Shaping a nanobody against an archaeal Hsp20 protein

The target is an Hsp20/alpha crystallin family protein from unclassified Halobacteriales, and the binder is a 116-residue nanobody.

Target sequence: MTDGGAEAVDVHEYDDEIRVVADVPGTSRDRIDVRCDGRAVAIRADRDGPPFVARVDLPAYVDDGSGELQFNNGVLEVTFDRDTDPANIGFH

Starting nanobody: QVQLQESGGGLVQAGGSLRLSCAASGNINDNWNVGWYRQAPGKEREFVAGILSTVKSYADSVKGRFTISRDNAKNTVYLQMNSLKPEDTAVYYCAARKFDSRETYWGQGTQVTVSS

Modelled complex:
Amino acid sequence: MTDGGAEAVDVHEYDDEIRVVADVPGTSRDRIDVRCDGRAVAIRADRDGPPFVARVDLPAYVDDGSGELQFNNGVLEVTFDRDTDPANIGFH
Amino acid sequence: QVQLQESGGGLVQAGGSLRLSCAASGNINDNWNVGWYRQAPGKEREFVAGILSTVKSYADSVKGRFTISRDNAKNTVYLQMNSLKPEDTAVYYCAARKFDSRETYWGQGTQVTVSS
Repeated sequence: MTDGGAEAVDVHEYDDEIRVVADVPGTSRDRIDVRCDGRAVAIRADRDGPPFVARVDLPAYVDDGSGELQFNNGVLEVTFDRDTDPANIGFH
Repeated sequence: QVQLQESGGGLVQAGGSLRLSCAASGNINDNWNVGWYRQAPGKEREFVAGILSTVKSYADSVKGRFTISRDNAKNTVYLQMNSLKPEDTAVYYCAARKFDSRETYWGQGTQVTVSS
């Protein structure tokens, strides 16, 4: 269940990091799963009723080992260090 | 189907360090959310740290002191605990859940006691 933009995942791009922000009320940190494959983030949170489920493509590659999650007051925030290695940009 | 075994607990002085290990009998790869929880006497079990793929999370009370890591080749997740305080005293449990699964597997727990 989503109201008018409540499912929205905001992506903020900075010189040295990418920050993913989502409002996920009605859950707790132990019910939140986040995974990243270097260019996309998947979020799932169990709660009473429908789970929160979101997937977002990142605007740049990130370092695989850098992801850290915070969850405070219903706000999920995950930060990643940008991967600035030119070999990873536009590669595939 | 997955069995988890914690090790590395014990008695340590405040300011000391311990490293906990959670070894799995089955394959726990990057698709598994593995976490450490702790329970002190008379308190509810609380989240300490977790890892799914490369994304890590820490309780505020341990941030900067504890580090979670995964060794997929050994099917093992570690919790490095530095700068230990008496309030870290608890039974520490490992828990694992595959991404998108509701089934959680729990270890038996390992006692950590921090003396002042």

The site includes the target's strand residues Asp33, Val34, Arg35 and Arg44, helical residues around Arg29, and the stretch from Asp64 to Leu69. Numbering runs sequentially along each chain, without an antibody scheme. All structures and binding effects here are computed estimates that experiments would have to confirm. Each step is compared with the working design, the best so far.

We begin with L52R and Y58M in the binder's CDR2. Leu52 rests against target Asp33, Val34 and Arg35, while the backbone of Tyr58 hydrogen-bonds to target Arg29. Once these replacements are introduced, the nanobody becomes a much weaker predicted binder, so the start remains our working design. No reliable pose emerges. A positive charge beside target Arg35 may be unwelcome, though either replacement could be responsible.

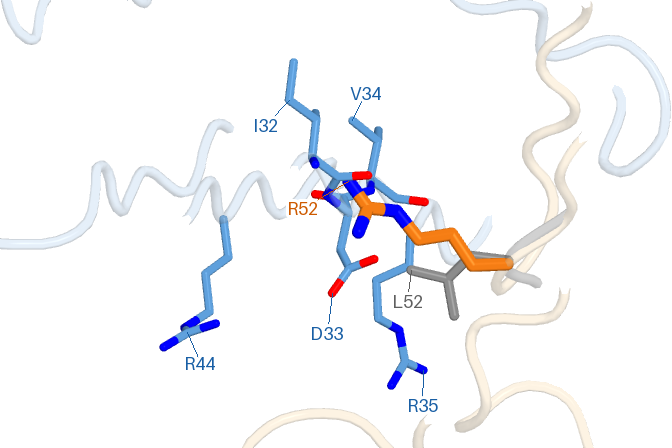
L52R laid onto the earlier pose, with the old side chain gray, the new one orange, and target Ile32 to Arg35 and Arg44 blue. In every panel, a dashed line is a polar contact in that particular model; the text goes by what most predictions agree on, which may be fewer bonds.

The next step pairs L52I with F99Y. Leu52 lies on the target strand just described, and Phe99, in CDR3, meets target Asp33, Arg35 and Arg44. The pair is worth a look, because it improves predicted binding, and both are carried forward. Tyr99 keeps the same partners, while Ile52 only grazes Asp33 and Val34. Binder Val55 gains target Glu68, binder Arg97 bonds to the backbone of target Asp30, and binder Thr54 loses target Gly65. A more polar ring may suit the charged patch, but neither replacement can be credited alone.

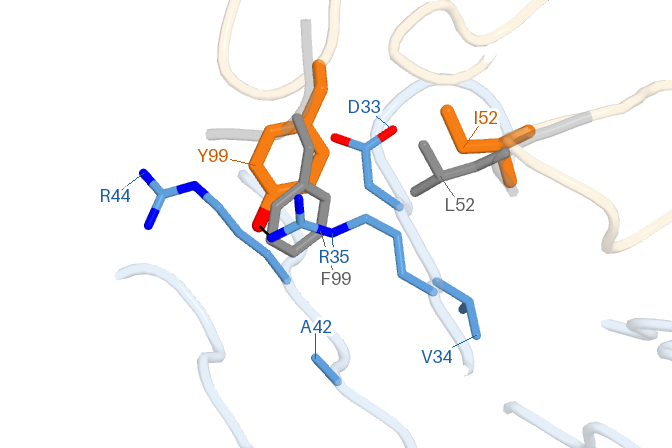
F99Y and L52I beside target Asp33, Val34, Arg35 and Arg44.

Now take S53G and K56N in CDR2. Ser53 brushes target Val34 and Arg35, and Lys56 pairs backbone to backbone with target Gly67 and Leu69. Once these are made, the modelled interaction is severely undermined, and both are dropped. The binder cannot be placed with confidence. Glycine may loosen the loop, or asparagine may favor a backbone shape that pairs poorly.

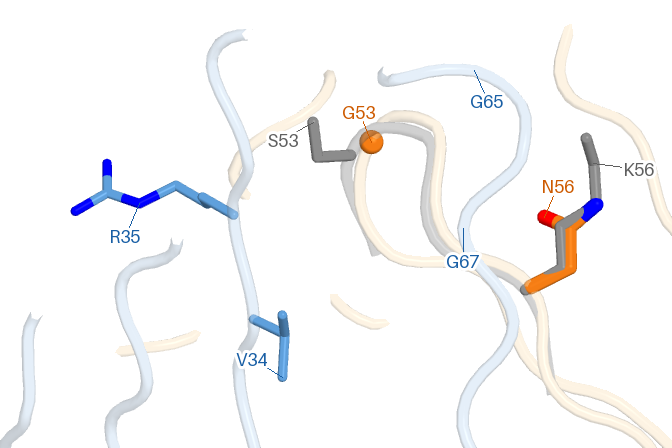
K56N and S53G on the earlier pose, near target Val34, Arg35, Gly65 and Gly67.

Next come S57A and Y99W. Ser57, in CDR2, hydrogen-bonds to target Arg29 and the backbone of Leu69, while Tyr99 covers target Asp33, Arg35 and Arg44. If the binder takes on both, its engagement is expected to be impaired, so the working design stands. Ala57 still touches Leu69 but loses the hydrogen bonds, and Trp99 additionally reaches target Val34 and Ala42. The wider contact perhaps fails to repay the lost bonds.

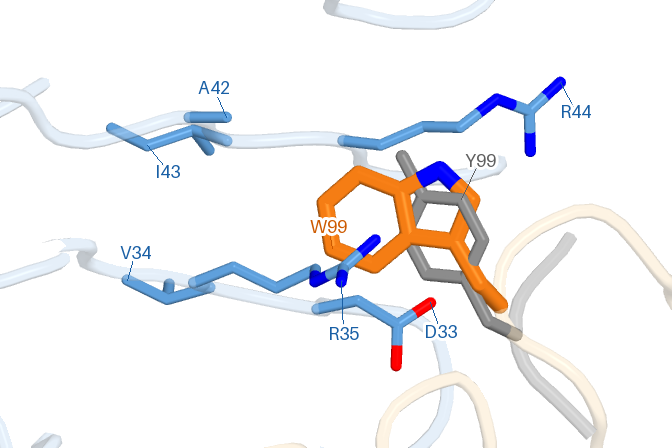
Y99W among target Asp33 to Arg35 and Ala42 to Arg44.

Another step combines K56E and R97A. Lys56 supplies the backbone pairing. Arg97, in CDR3, forms a salt bridge with target Asp33, leans on target Arg31 and bonds to the backbone of target Asp30. Computationally, this variant binds very unfavorably compared with the working design and is set aside. It has no dependable pose. Alanine cannot form the salt bridge, and Glu56 might repel target Glu68.

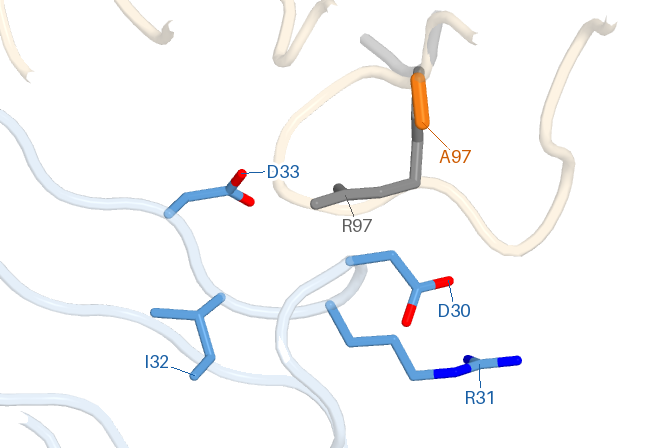
R97A on the earlier pose, with target Asp30, Arg31, Ile32 and Asp33.

Consider K56N with D100T, where Lys56 pairs with target Gly67 and Leu69, and Asp100, in CDR3, makes a salt bridge to target Arg44. The combination greatly worsens predicted binding and is not kept. No convincing complex forms. Losing the acid may matter, but K56N also appeared in an earlier large loss.

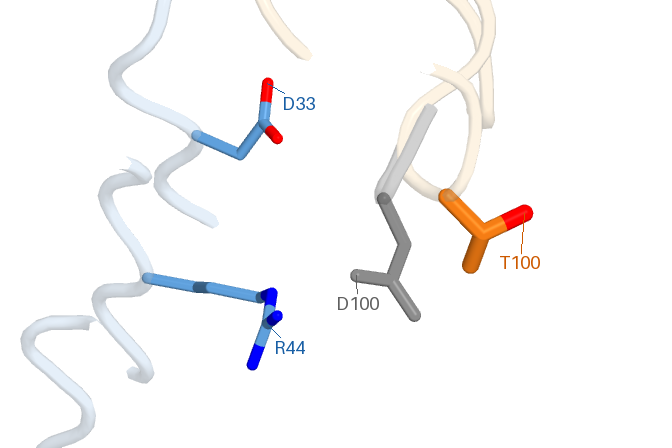
D100T on the earlier pose, near target Asp33 and Arg44.

K56L and D100S revisit the same backbone pairing and salt bridge. Once they are introduced, the nanobody becomes a far weaker binder in the model, and the working design stays. Its placement is again uncertain. Leucine can make the same backbone bonds as lysine, so those contacts do not explain a need for lysine, and the missing acid may contribute.

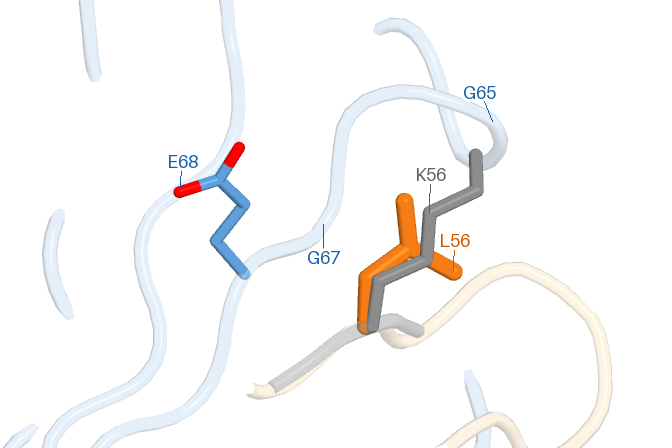
K56L on the earlier pose, beside target Gly65, Gly67 and Glu68.

S57L comes alone, replacing the serine that bonds to target Arg29 and Leu69. It is worth a look, because it sharply impairs predicted binding, and serine is retained. There is no trustworthy pose to inspect, but leucine lacks the hydroxyl and probably crowds a place where the two backbones run close together.

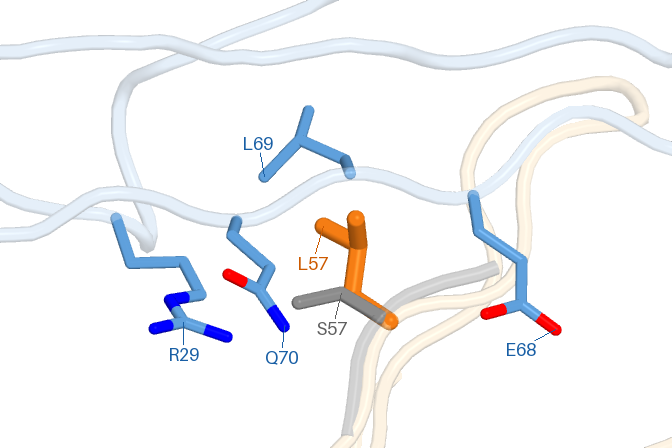
S57L on the earlier pose, with target Arg29, Glu68, Leu69 and Gln70.

S57I puts a beta-branched side chain in the same spot, against target Arg29 and Leu69. Once it is made, the computed interaction is badly undermined, and serine again stays. The binder finds no clear position. Alanine, in its paired step, was less damaging, which suggests that bulk adds a penalty beyond the lost hydrogen bonds.

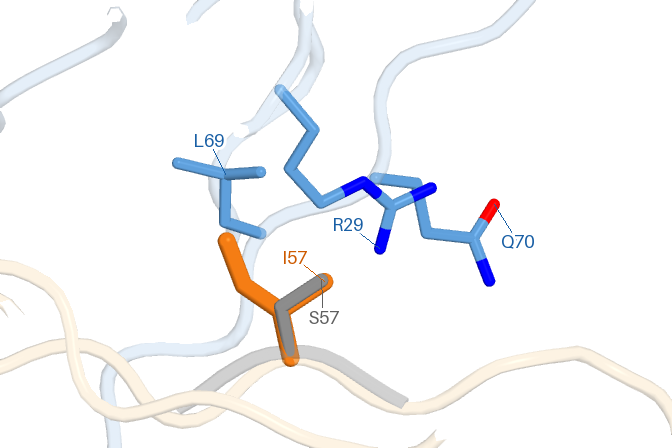
S57I on the earlier pose, with target Arg29, Leu69 and Gln70.

We turn to Y99Q and D100E in CDR3. Tyr99 lies across target Asp33, Arg35 and Arg44, and Asp100 forms its salt bridge with Arg44. If the binder takes on this pair, its engagement is expected to be greatly enhanced, and both enter the working design. Gln99 touches Asp33 and hydrogen-bonds to the backbone of target Val34. Glu100 rests on Arg44 without the salt bridge, while its backbone bonds to Asp33. Elsewhere, binder Ile52 reaches target Leu69, binder Val55 reaches target Val78, and binder Arg97 bonds to the backbone of target Ile32. Together, these flexible polar side chains may let the loop settle closer to the strand.

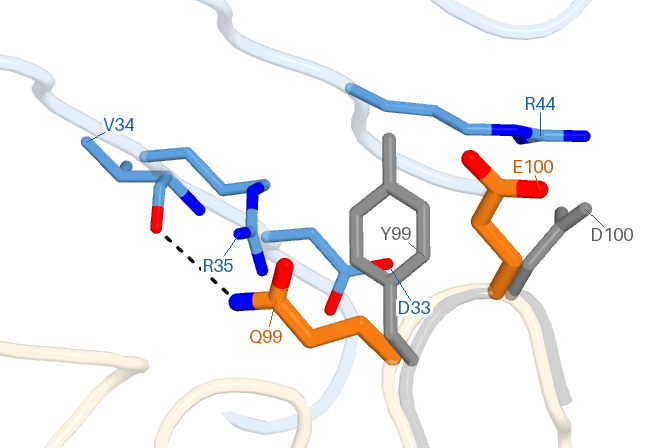
Y99Q and D100E against target Asp33, Val34, Arg35 and Arg44.

Back in CDR2, we have I52K and K56Q. Ile52 contacts target Asp33, Val34 and Leu69, and Lys56 holds its backbone pairing. Computationally, the variant binds much less favorably than the working design and is discarded. No pose is well supported. As with arginine earlier, a positive charge at position 52 may suit this partly nonpolar surface poorly, though the second replacement clouds the inference.

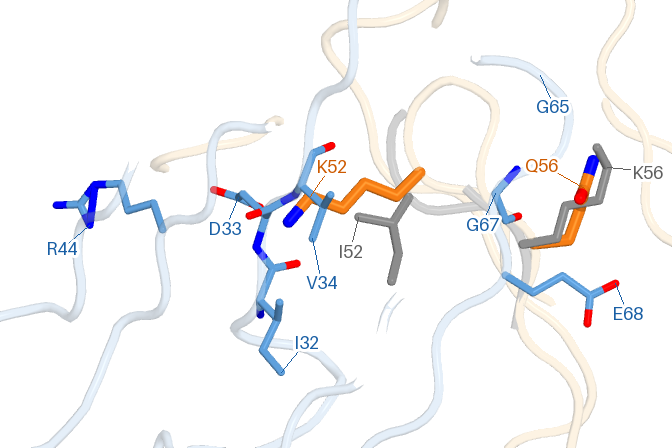
I52K and K56Q on the earlier pose, near target Asp33, Val34, Gly67 and Glu68.

Consider T54H with S57V, both in CDR2. Thr54 bonds to the backbone of target Asp64, and Ser57 to target Arg29 and Leu69. This pair strongly worsens predicted binding, and neither is adopted. The complex is poorly defined. Valine fits the pattern of nonpolar residues faring badly at position 57, although histidine could also disturb the Asp64 bond.

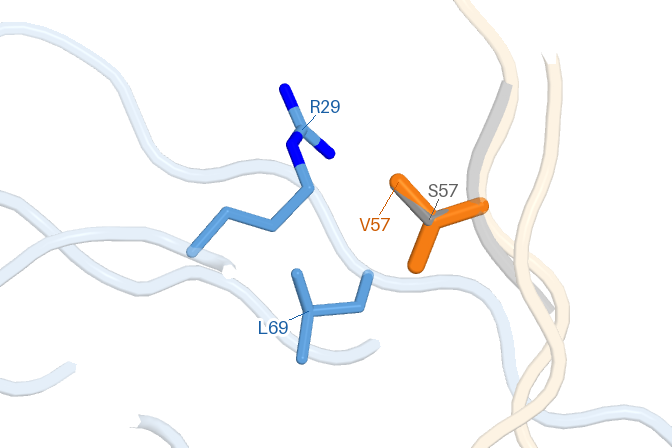
S57V on the earlier pose, beside target Arg29 and Leu69.

The following step makes N31W and V55M. Asn31, in CDR1, hydrogen-bonds to target Arg35. Val55, in CDR2, nestles among target Gly67, Glu68, Leu69, Val78 and Phe80. Once both are introduced, the nanobody becomes a much weaker predicted binder, so we keep neither. No reliable contacts can be read. Methionine may overfill the hydrophobic recess, or tryptophan may sacrifice the Arg35 bond.

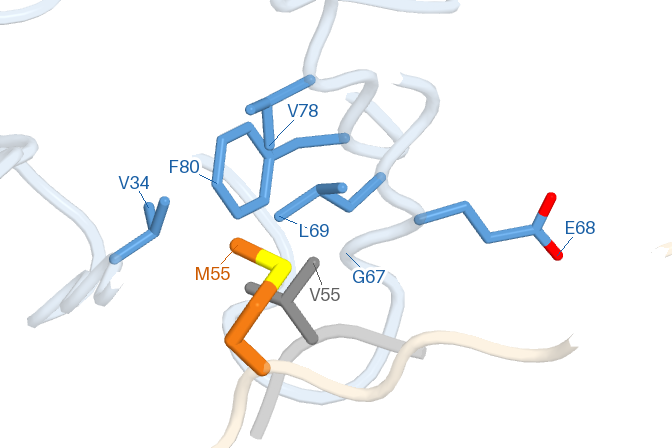
V55M among target Val34, Leu69, Val78 and Phe80.

I52F alone replaces the isoleucine lying on target Asp33, Val34 and Leu69. It is worth a look, because it improves modelled binding, and it joins the working design. Phe52 spans Asp33, Val34 and Arg35. Binder Ser53 now presses on Arg35, and binder Val55 gains Val34 while leaving target Gly67, Glu68 and Val78. The gain belongs to this replacement, plausibly because a flat ring covers the strand better than a branched chain.

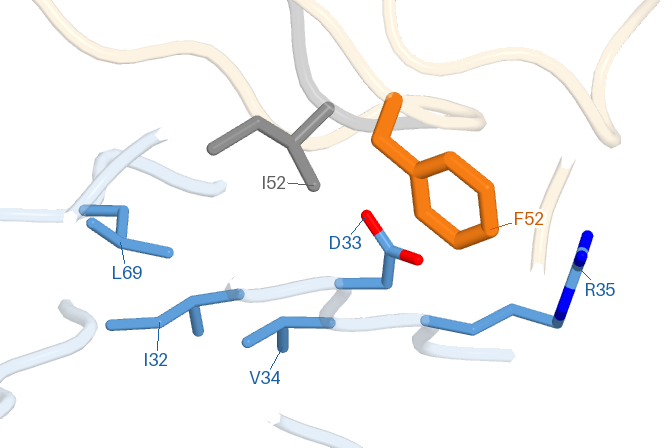
I52F against target Ile32 to Arg35 and Leu69.

Now take D30N and R97P. The binder's own Asp30, in CDR1, lightly touches target Arg35, while Arg97 holds target Asp33 and the backbone of target Asp30. Once these are made, the predicted interaction is deeply undermined, and both are rejected. No credible pose results. Proline removes the charge and constrains the loop. Together with the alanine variant, this suggests that Arg97 matters, though neither step isolates it.

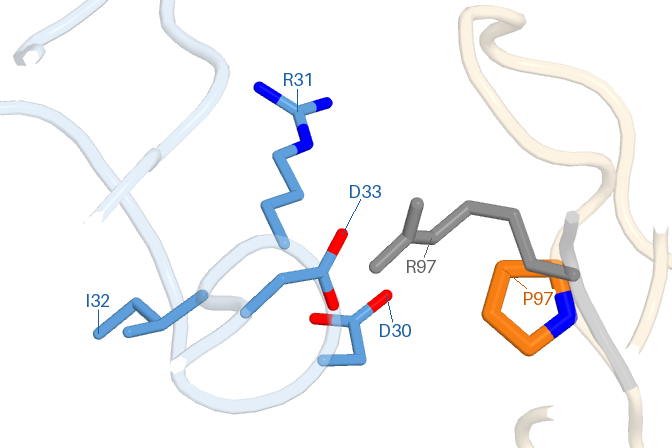
R97P on the earlier pose, with target Asp30 to Asp33.

F52L and E100D restore two starting residues. Phe52 covers target Asp33 to Arg35, and Glu100 rests on target Arg44. If the binder takes on both, its engagement is expected to be greatly impaired, so the working design holds. Leu52 keeps Asp33 and Arg35 but misses Val34, and binder Ser53 loses Arg35. Asp100 regains the Arg44 salt bridge and bonds through its backbone to Asp33, but also brings its negative charge near that acid. Repulsion and poorer strand coverage may outweigh these bonds and the contacts gained elsewhere.

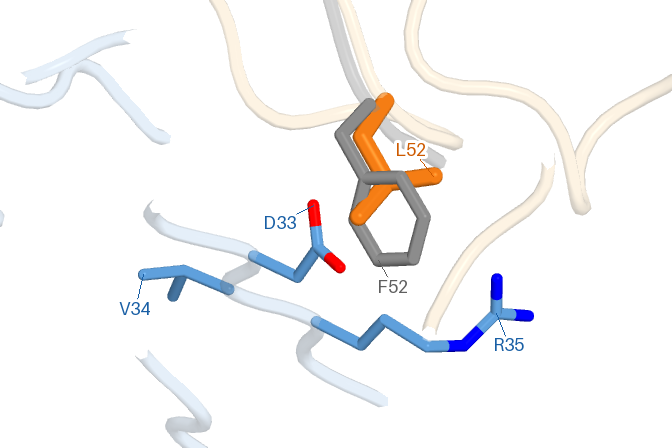
F52L beside target Asp33, Val34 and Arg35.

The best design overall carries L52F, F99Q and D100E relative to the start. It is predicted to bind far better, with a confidently modelled interface.

Final nanobody: QVQLQESGGGLVQAGGSLRLSCAASGNINDNWNVGWYRQAPGKEREFVAGIFSTVKSYADSVKGRFTISRDNAKNTVYLQMNSLKPEDTAVYYCAARKQESRETYWGQGTQVTVSS

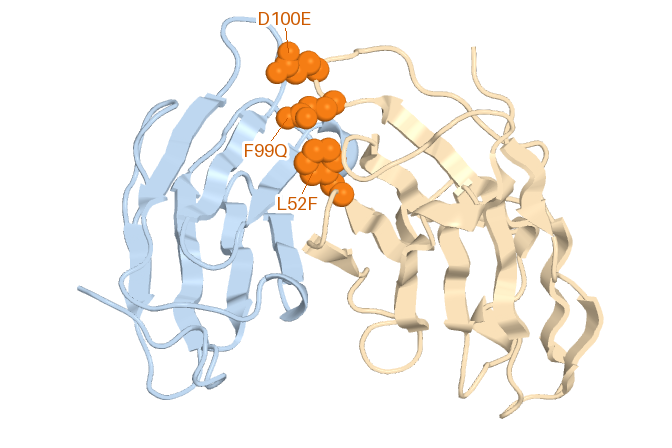
The whole final complex, with the target pale blue, the binder pale orange and side chains that differ from the start as orange spheres.

For this target, the predictions favor an interface carried mainly by CDR2 and CDR3. In CDR2, they favor phenylalanine at 52 over target Asp33 to Arg35, and a small, hydrogen-bonding serine at 57 against target Leu69. Compact Val55 by target Phe80 and backbone-paired Lys56 are best retained, although both were only replaced alongside other residues. In CDR3, they favor Arg97 facing target Asp33, with the flexible polar pair Gln99 and Glu100, which finally meet target Arg35 and Arg44 respectively.

The predictions most clearly disfavor bulky nonpolar side chains at binder position 57. Paired replacements also caution against positive charge at 52, removal of Arg97, and short side chains at 100, where even a salt bridge does not guarantee better predicted binding.